The target is peptide-methionine (R)-S-oxide reductase.

Target sequence: MTSKLPNEEWKKRLPPDVFQITREKGTEKPFTGKYDKHFENGQYRCVCCDALLFNSEDKFDSGCGWPAFSRVGESDTNVDLHPDTSLGMNRVEVTCKSCAAHLGHVFEDGPSPTNLRYCINSAALNFQPKNSSA

Starting nanobody, numbered sequentially along the chain: EVQLQASGGGLVQAGGSLRLSCAASGSSFEINTMAWYRQSPGKERELVAKSTYGGTKYADSVKGRFTISNDAAKNTVDLQMNSLKPEDTAVYYCNAFVVLELGGDYIPFTVWGQGTQVTVSS

Co-folded model of the target and the binder:
């Protein structure tokens, strides 16, 4: 039910900066997001619908100014990828599969073995700590 | 528009050295990350060295032999390649991760330079 809400309902439920990013495809300023340098053990879930998106085990320090993951979480099906030719650029947008929240983009400059870097806005994520240490 | 120009390739004997240079041109962008990749015939492109605000990273096969360095004043990133081996023979490409700021929004994207051939003879 919540995953299919019109943008007017999301606007009421979300802080303005989260709405602008997740529902209007904005991008947070680099190096400012709360999860950019966050490496605690746990799960990164969609801020809008609470779907599991990424695990801390796949997070790496990219130095690029946004949270970076080398792969999607355990189900691998919780995001959708969309070609993005806006502004004459060839990028691949990443969205939450459950609620279509804009998360960020994926690039091919990531670490082996995937060579992928999911470059994700902190504002699109909520972190859920695990109860065990790594 | 950001353009990358790679130079410095050529033929060198095993054990020798080469210095590759990649110059970025353009006036409206901040370059976030610059990197060198290489590709040999019949193989996938691989990361060689990457320079970010957080430091440098190297492929295991080149650690101790290659050094990446940048010069922000010249908008260049160089790759010093020492103790070259025949298996280093490849086309080398520079790559940049760029962030464009438009009206309070941020647009990250990647740019690839043209390759420069490095050939290491035995």
């Amino acid at each position: 039910m919540t995953s299919k809400l019109p943008n007017e309902e999301w606007k009421k439920r979300l802080p303005p900066d989260v709405f602008q990013i997740t529902r209007e495809k904005g991008t947070e300023k680099p190096f400012t997001g709360k999860y950019d340098k966050h490496f605690e053990n746990g799960q990164y879930r969609c801020v809008c619908c609470d779907a599991l998106l990424f695990n801390s085990e796949d997070k790496f320090d990219s130095g690029c100014g946004w949270p970076a993951f080398s792969r999607v979480g355990e189900s691998d099906t919780n995001v959708d990828l969309h070609p993005d030719t806006s502004l004459g650029m060839n990028r691949v947008e990443v969205t939450c599969k459950s609620c279509a929240a804009h998360l960020g983009h994926v690039f091919e400059d990531g670490p082996s073995p995937t060579n992928l870097r999911y470059c994700i806005n902190s504002a699109a994520l909520n972190f859920q700590p695990k109860n065990s240490s790594a | 528009e950001v353009q990358l120009q790679a130079s410095g390739g050529g033929l060198v004997q095993a054990g020798g050295s080469l210095r590759l240079s990649c110059a970025a041109s353009g006036s409206s962008f901040e370059i976030n990350t610059m990197a060198w990749y290489r590709q040999s015939p019949g193989k996938e492109r691989e990361l060689v060295a990457k320079s970010t605000y957080g430091g440098t990273k190297y492929a295991d096969s080149v650690k101790g032999r290659f050094t990446i360095s940048n010069d922000a004043a010249k908008n260049t990133v160089d790759l010093q390649m020492n103790s070259l081996k025949p298996e280093d023979t490849a086309v080398y490409y520079c790559n940049a991760f760029v962030v464009l700021e438009l009206g309070g929004d941020y647009i990250p994207f990647t740019v690839w330079g043209q390759g420069t051939q490095v050939t290491v003879s035995s």

All structures and binding effects described here are computed, and none has been measured.

Candidate 1 swaps D to L at position 105 and F to R at position 109, both in CDR3, and the predicted result is severe impairment of binding. In the template, initially the starting nanobody, D105 hydrogen-bonds to the backbone of target T27, and F109 rests on target M89 and R91. Leucine cannot make that bond, and arginine may repel target R91, but no reliable pose emerges to test either idea.

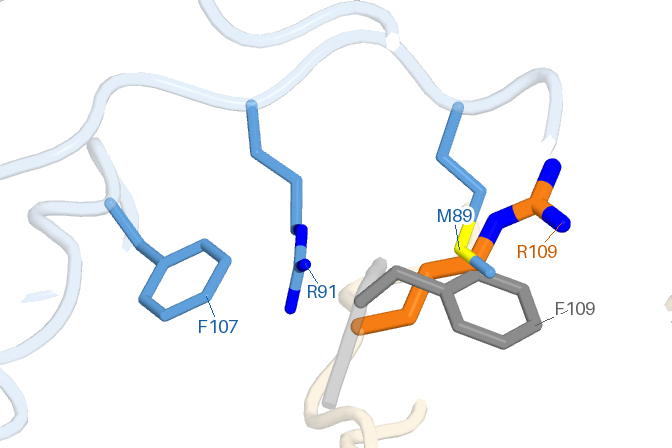
F to R at position 109 near target M89, R91 and F107, with the old side chain gray, the new one orange and target residues blue. Here and below, any dashes link polar atoms that lie close in one sampled model; the text follows the consensus of the predictions, so the two can differ.

For candidate 2, N to Y at position 32, F to V at position 97 and V to M at position 99 are together predicted to be highly detrimental. The template's N32, in CDR1, bonds to the backbone of target C64. Its F97 lies against target C64, W66, F107 and R117, and its V99 against W66. Disturbing this largely nonpolar patch leaves the complex too uncertain to assign blame.

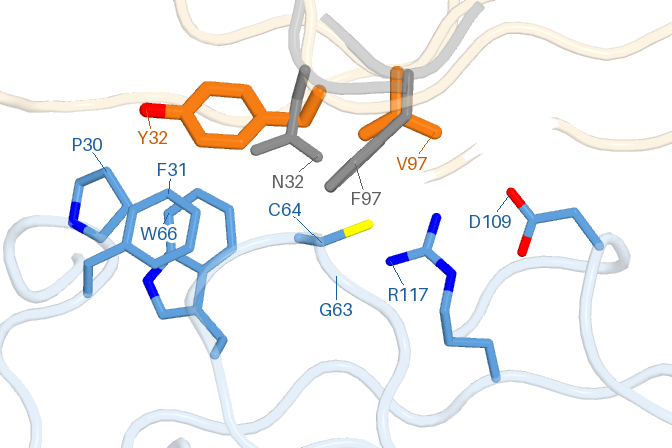
F to V at position 97 and N to Y at position 32, near target F31, C64 and W66.

With Y to R at position 53 and F to W at position 97, candidate 3 is expected to bind far more weakly than the template. Y53, in CDR2, originally touches target F31. Tryptophan may be too bulky for the space F97 occupies, although there is no dependable pose to inspect.

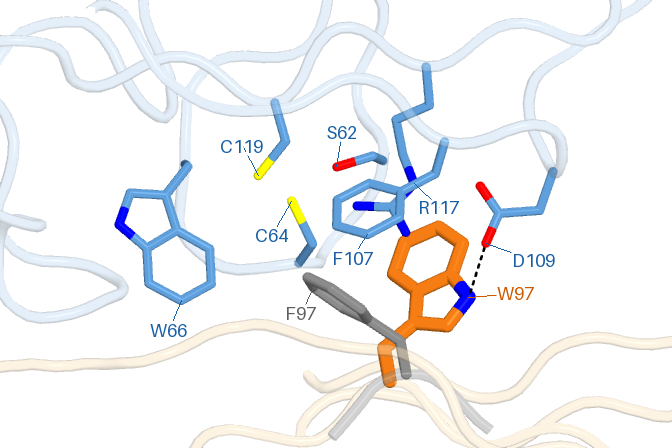
F to W at position 97, near target C64, W66, F107 and R117.

Candidate 4 makes only Y to R at position 53, and predicted binding is enhanced. Arginine still lies against target F31, plausibly favoring its aromatic face, while binder N32 gains contact with F31 and binder T33 with target C64. This implicates the tryptophan in candidate 3's loss. Candidate 4 becomes the template.

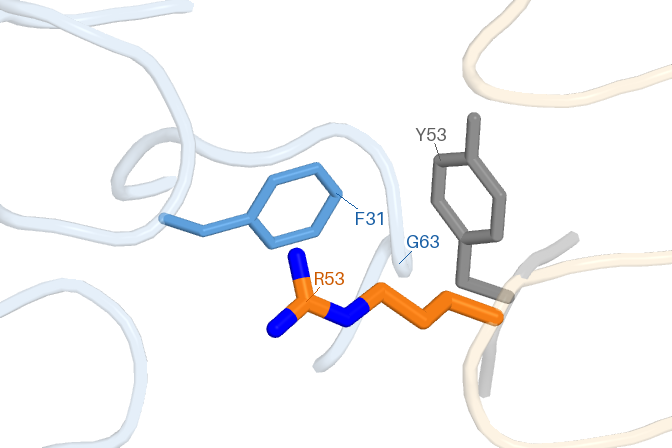
Y to R at position 53, near target F31 and G63.

In candidate 5, G to D at position 54 with T to S at position 110 is computed to be beneficial. Where glycine had no steady partner, D54 forms a salt bridge with target K37, albeit near the like-charged target D61. S110 keeps threonine's contact with target F107 and adds a hydrogen bond to target D109. Framework residues R45 and W112 also engage target E108 and D109, respectively. Both swaps carry forward, their separate shares unknown.

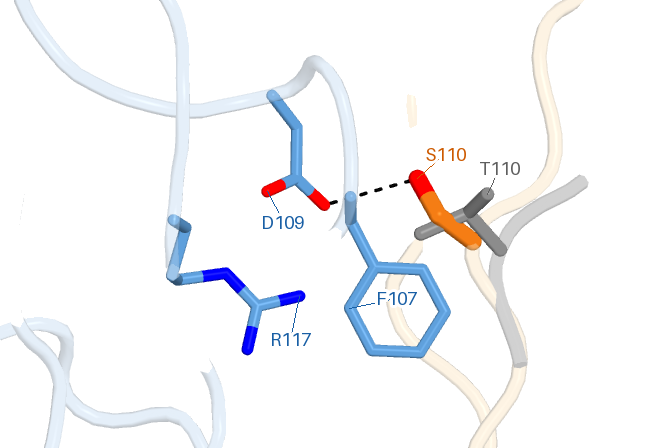
T to S at position 110, near target F107, D109 and R117.

With D to G at position 54 and F to M at position 109, candidate 6 has weaker predicted binding than the template. The salt bridge to target K37 disappears, and methionine retains target M89 but loses phenylalanine's contact with R91. Either change could contribute.

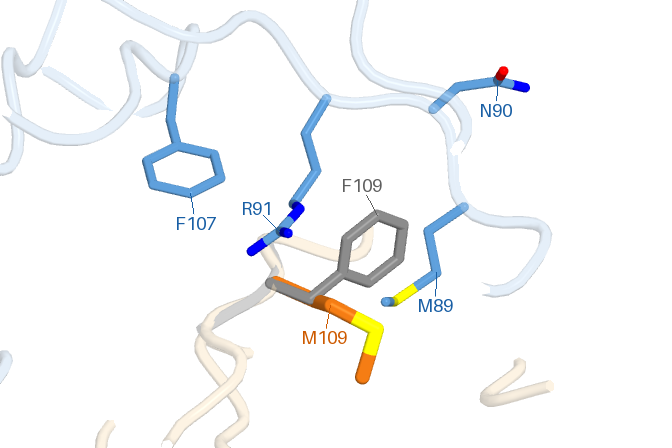
F to M at position 109, near target M89 and R91.

Candidate 7 introduces D to N at position 105 and I to F at position 107, with no net effect on predicted binding. Asparagine preserves the bond to the target T27 backbone, which evidently needs no charge. Phenylalanine covers target L87 and M89 as isoleucine does. The template stays.

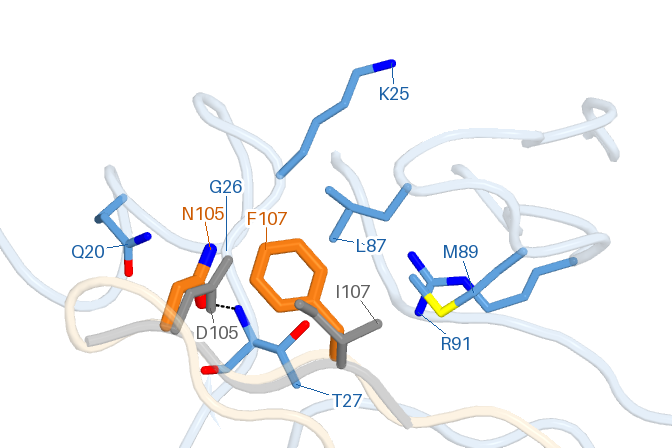
I to F at position 107 and D to N at position 105, near target T27, L87 and M89.

For candidate 8, N to L at position 32, L to Y at position 100 and F to Q at position 109 are jointly predicted to be beneficial. L32 trades asparagine's contacts with target F31 and C64, including the hydrogen bond, for nonpolar packing on W66. Y100 settles against target M89, which leucine only grazed, while Q109 keeps M89 and loses R91. Better hydrophobic coverage may explain the gain, though no swap is isolated. This is the new template.

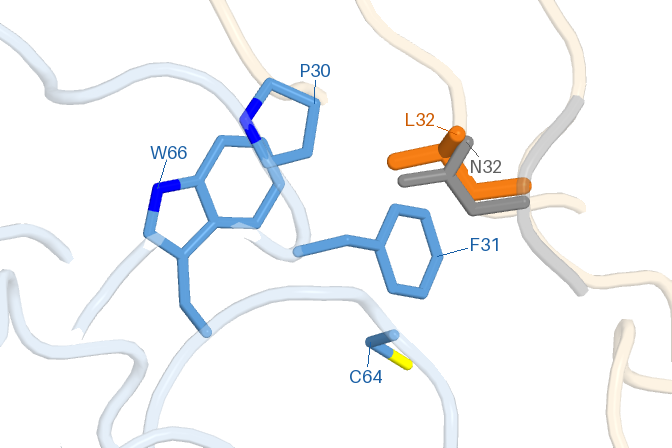
N to L at position 32, near target F31, C64 and W66.

With R to Y at position 53 and Y to E at position 100, candidate 9 is expected to bind more weakly than the template. Y53 keeps target F31 and adds packing and a hydrogen bond with K37, but E100 lets go of target M89. Candidate 4 already favored arginine at 53, so the loss need not come from glutamate alone.

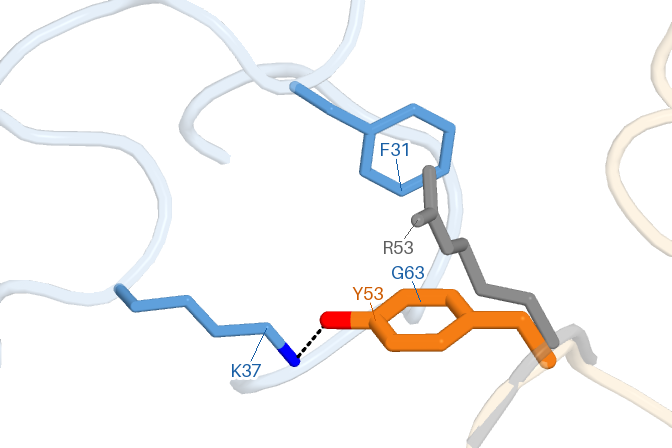
R to Y at position 53, near target F31 and K37.

Candidate 10 combines F to G at position 97 with D to N at position 105, and predicted binding is essentially unchanged. N105 again bonds to target T27. Surprisingly, glycine gives up all of the ring's contacts with target C64, W66, F107, R117 and C119. New packing by binder L32, T33 and Q109, on target C64, G63 and R91 respectively, may compensate. Neither swap is kept.

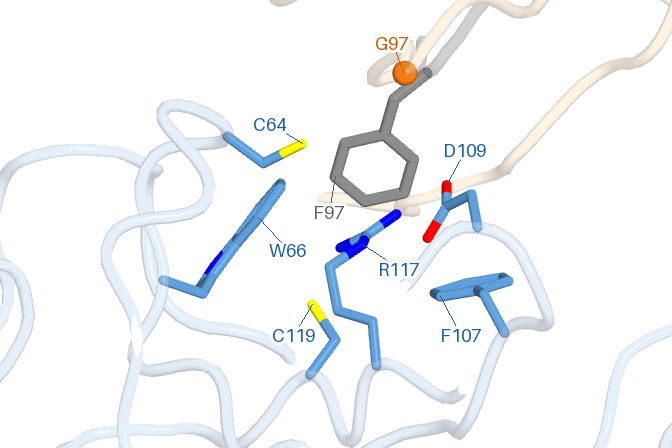
F to G at position 97, near target C64, W66, F107 and R117.

In candidate 11, Y to R at position 100 is neutral for predicted binding and is not adopted. Arginine merely brushes target L87 and M89, so tyrosine's closer packing on M89 appears dispensable.

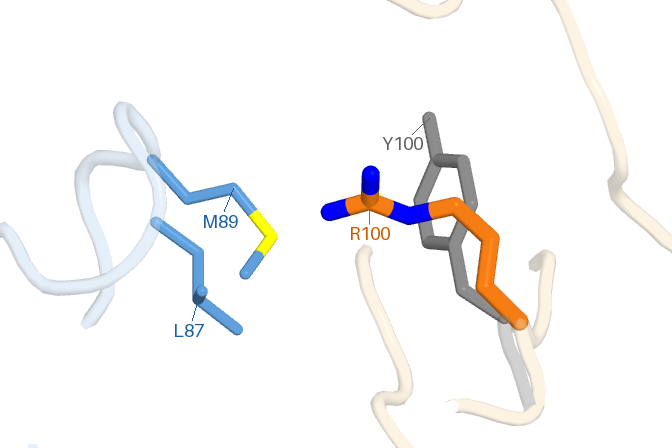
Y to R at position 100, near target L87 and M89.

With L to F at position 32 and D to F at position 54, candidate 12 binds far more weakly than the template in the model. F32 leaves target W66 for P30 and F31, while F54 exchanges the salt bridge for packing on target F31 and G63. Binder T33, K50 and F97 lose their contacts with target C64, S62 and C119, respectively, suggesting that the added rings displace their neighbors.

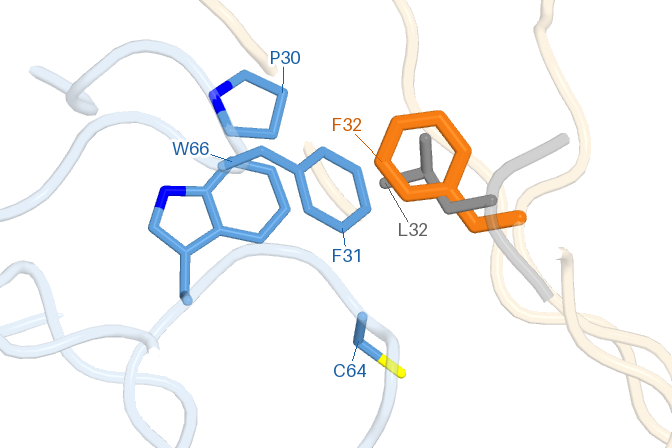
L to F at position 32, near target P30, F31 and W66.

Candidate 13 makes F to Y at position 97, Y to I at position 106 and P to T at position 108, and predicted binding is heavily impaired. Y97 keeps phenylalanine's partners. However, I106 loses target E28, P30 and the backbone bond to T27, and T108 also leaves T27. Binder V99 and D105 release target W66 and T27, respectively. Without the tyrosine ring and rigid proline, CDR3 probably seats poorly.

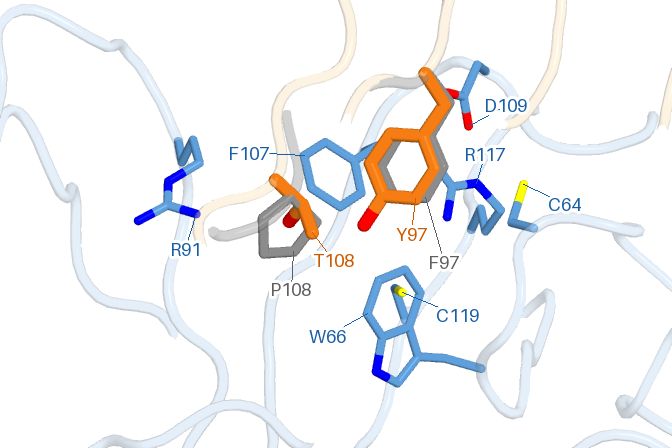
F to Y at position 97 and P to T at position 108, near target W66, R91 and F107.

For candidate 14, T to N at position 52, D to Y at position 105 and P to L at position 108 are computed to be strongly detrimental. N52 keeps target G63 and adds a bond to the S62 backbone, but Y105 abandons target T27 and only skims Q20. L108 retains proline's contacts, though it may alter the loop's shape. Binder T33 and F97 lose target C64 and C119, respectively.

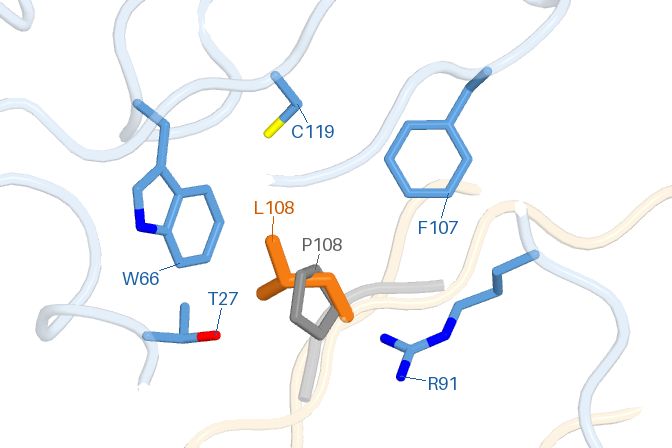
P to L at position 108, near target T27, W66 and R91.

With F to L at position 97, P to Y at position 108 and S to M at position 110, candidate 15 has far weaker predicted binding than the template. Y108 reaches further, to target H105, F107 and C119, and hydrogen-bonds to H105. Yet L97 retains only target C64, M110 cannot make serine's bond to target D109, and binder Y37 and Y100 release target D109 and M89, respectively. The large ring may gain its contacts at the expense of the surrounding fit.

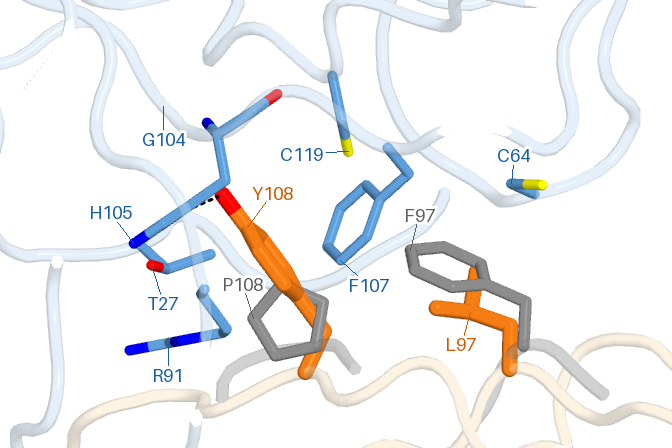
P to Y at position 108 and F to L at position 97, near target C64, H105 and F107.

Candidate 16 swaps D to Y at position 54, with no net effect on predicted binding, and the template stays. Packing on target F31, K37 and G63 replaces the salt bridge, and the like-charge pairing with D61 is gone. Since a ring is tolerated here, candidate 12's loss more likely involves F32, alone or together with F54.

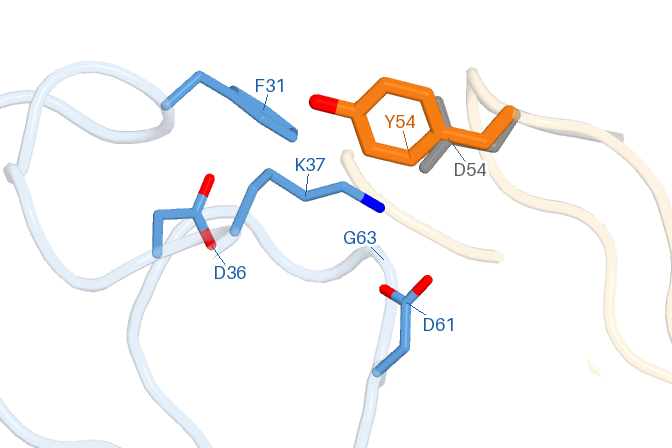
D to Y at position 54, near target F31, K37 and G63.

In candidate 17, T to L at position 33, F to Y at position 97 and Y to N at position 100 are predicted to be very detrimental. L33 only grazes target C64, where threonine packed. Y97 hydrogen-bonds to target R117 and the D109 backbone but leaves W66, F107 and C119. N100 loses target M89, and binder Y37 no longer packs on target D109. The new polar bonds apparently cannot offset the disrupted packing.

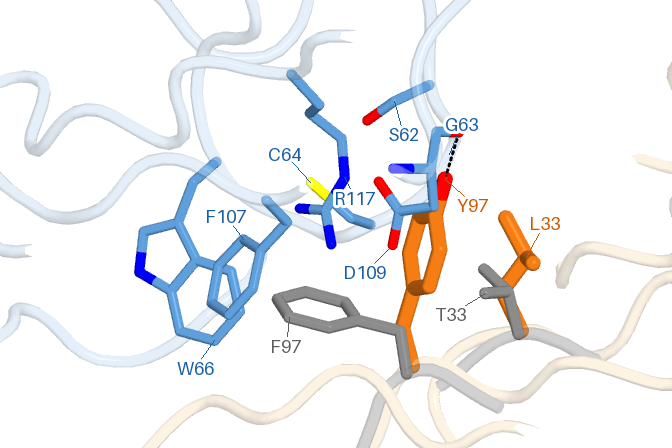
F to Y at position 97 and T to L at position 33, near target C64, D109 and R117.

With D to M at position 54 and I to E at position 107, candidate 18 is expected to bind more weakly than the template. M54 loses the salt bridge and hardly reaches target K37. E107 stays on target L87 and M89 and pairs with R91, but placing a charge against that nonpolar surface may cost more than the pairing returns.

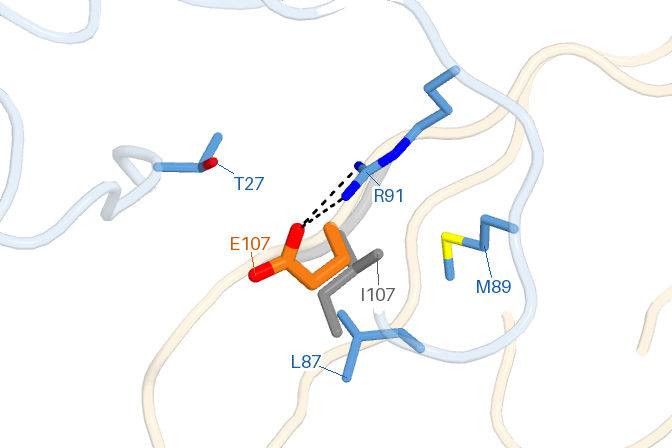
I to E at position 107, near target L87, M89 and R91.

The best design overall is candidate 8, which has a confidently modelled interface and far better predicted binding than the start. It carries L32, R53, D54, Y100, Q109 and S110.

Final sequence: EVQLQASGGGLVQAGGSLRLSCAASGSSFEILTMAWYRQSPGKERELVAKSTRDGTKYADSVKGRFTISNDAAKNTVDLQMNSLKPEDTAVYYCNAFVVYELGGDYIPQSVWGQGTQVTVSS

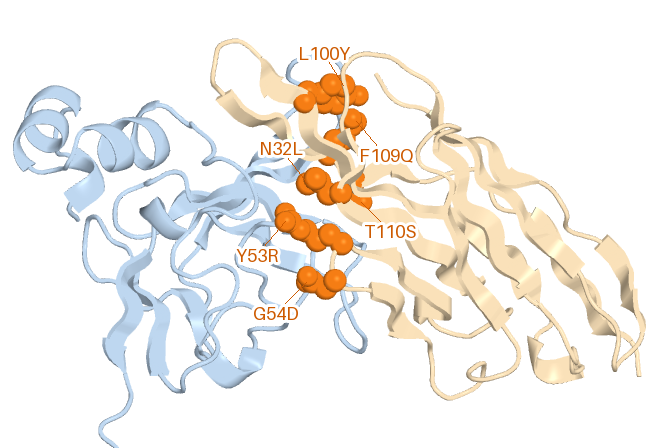
The whole final complex, with the target pale blue, the binder pale orange and side chains that differ from the start as orange spheres.

The predictions favor a binder that packs around target C64 and W66, using leucine at 32, threonine at 33 and valine at 99, with arginine at 53 against target F31. In CDR3, they favor keeping Y106 and P108 along target T27, a small hydrogen-bonding residue (D or N) at 105, and a hydrophobe (I or F) at 107 over target L87 and M89. Serine at 110 and framework Y37 and W112 hold target D109. Position 54 accepts aspartate or tyrosine beside target K37, and position 100 accepts tyrosine or arginine.

Position 97 is widely connected as phenylalanine yet tolerates glycine in one combination, while tryptophan is disfavored. The predictions also caution against aromatics at 32, a charge at 107 and replacing P108, although that evidence comes from combined swaps. Added hydrogen bonds or salt bridges bring no expected gain when the surrounding fit suffers.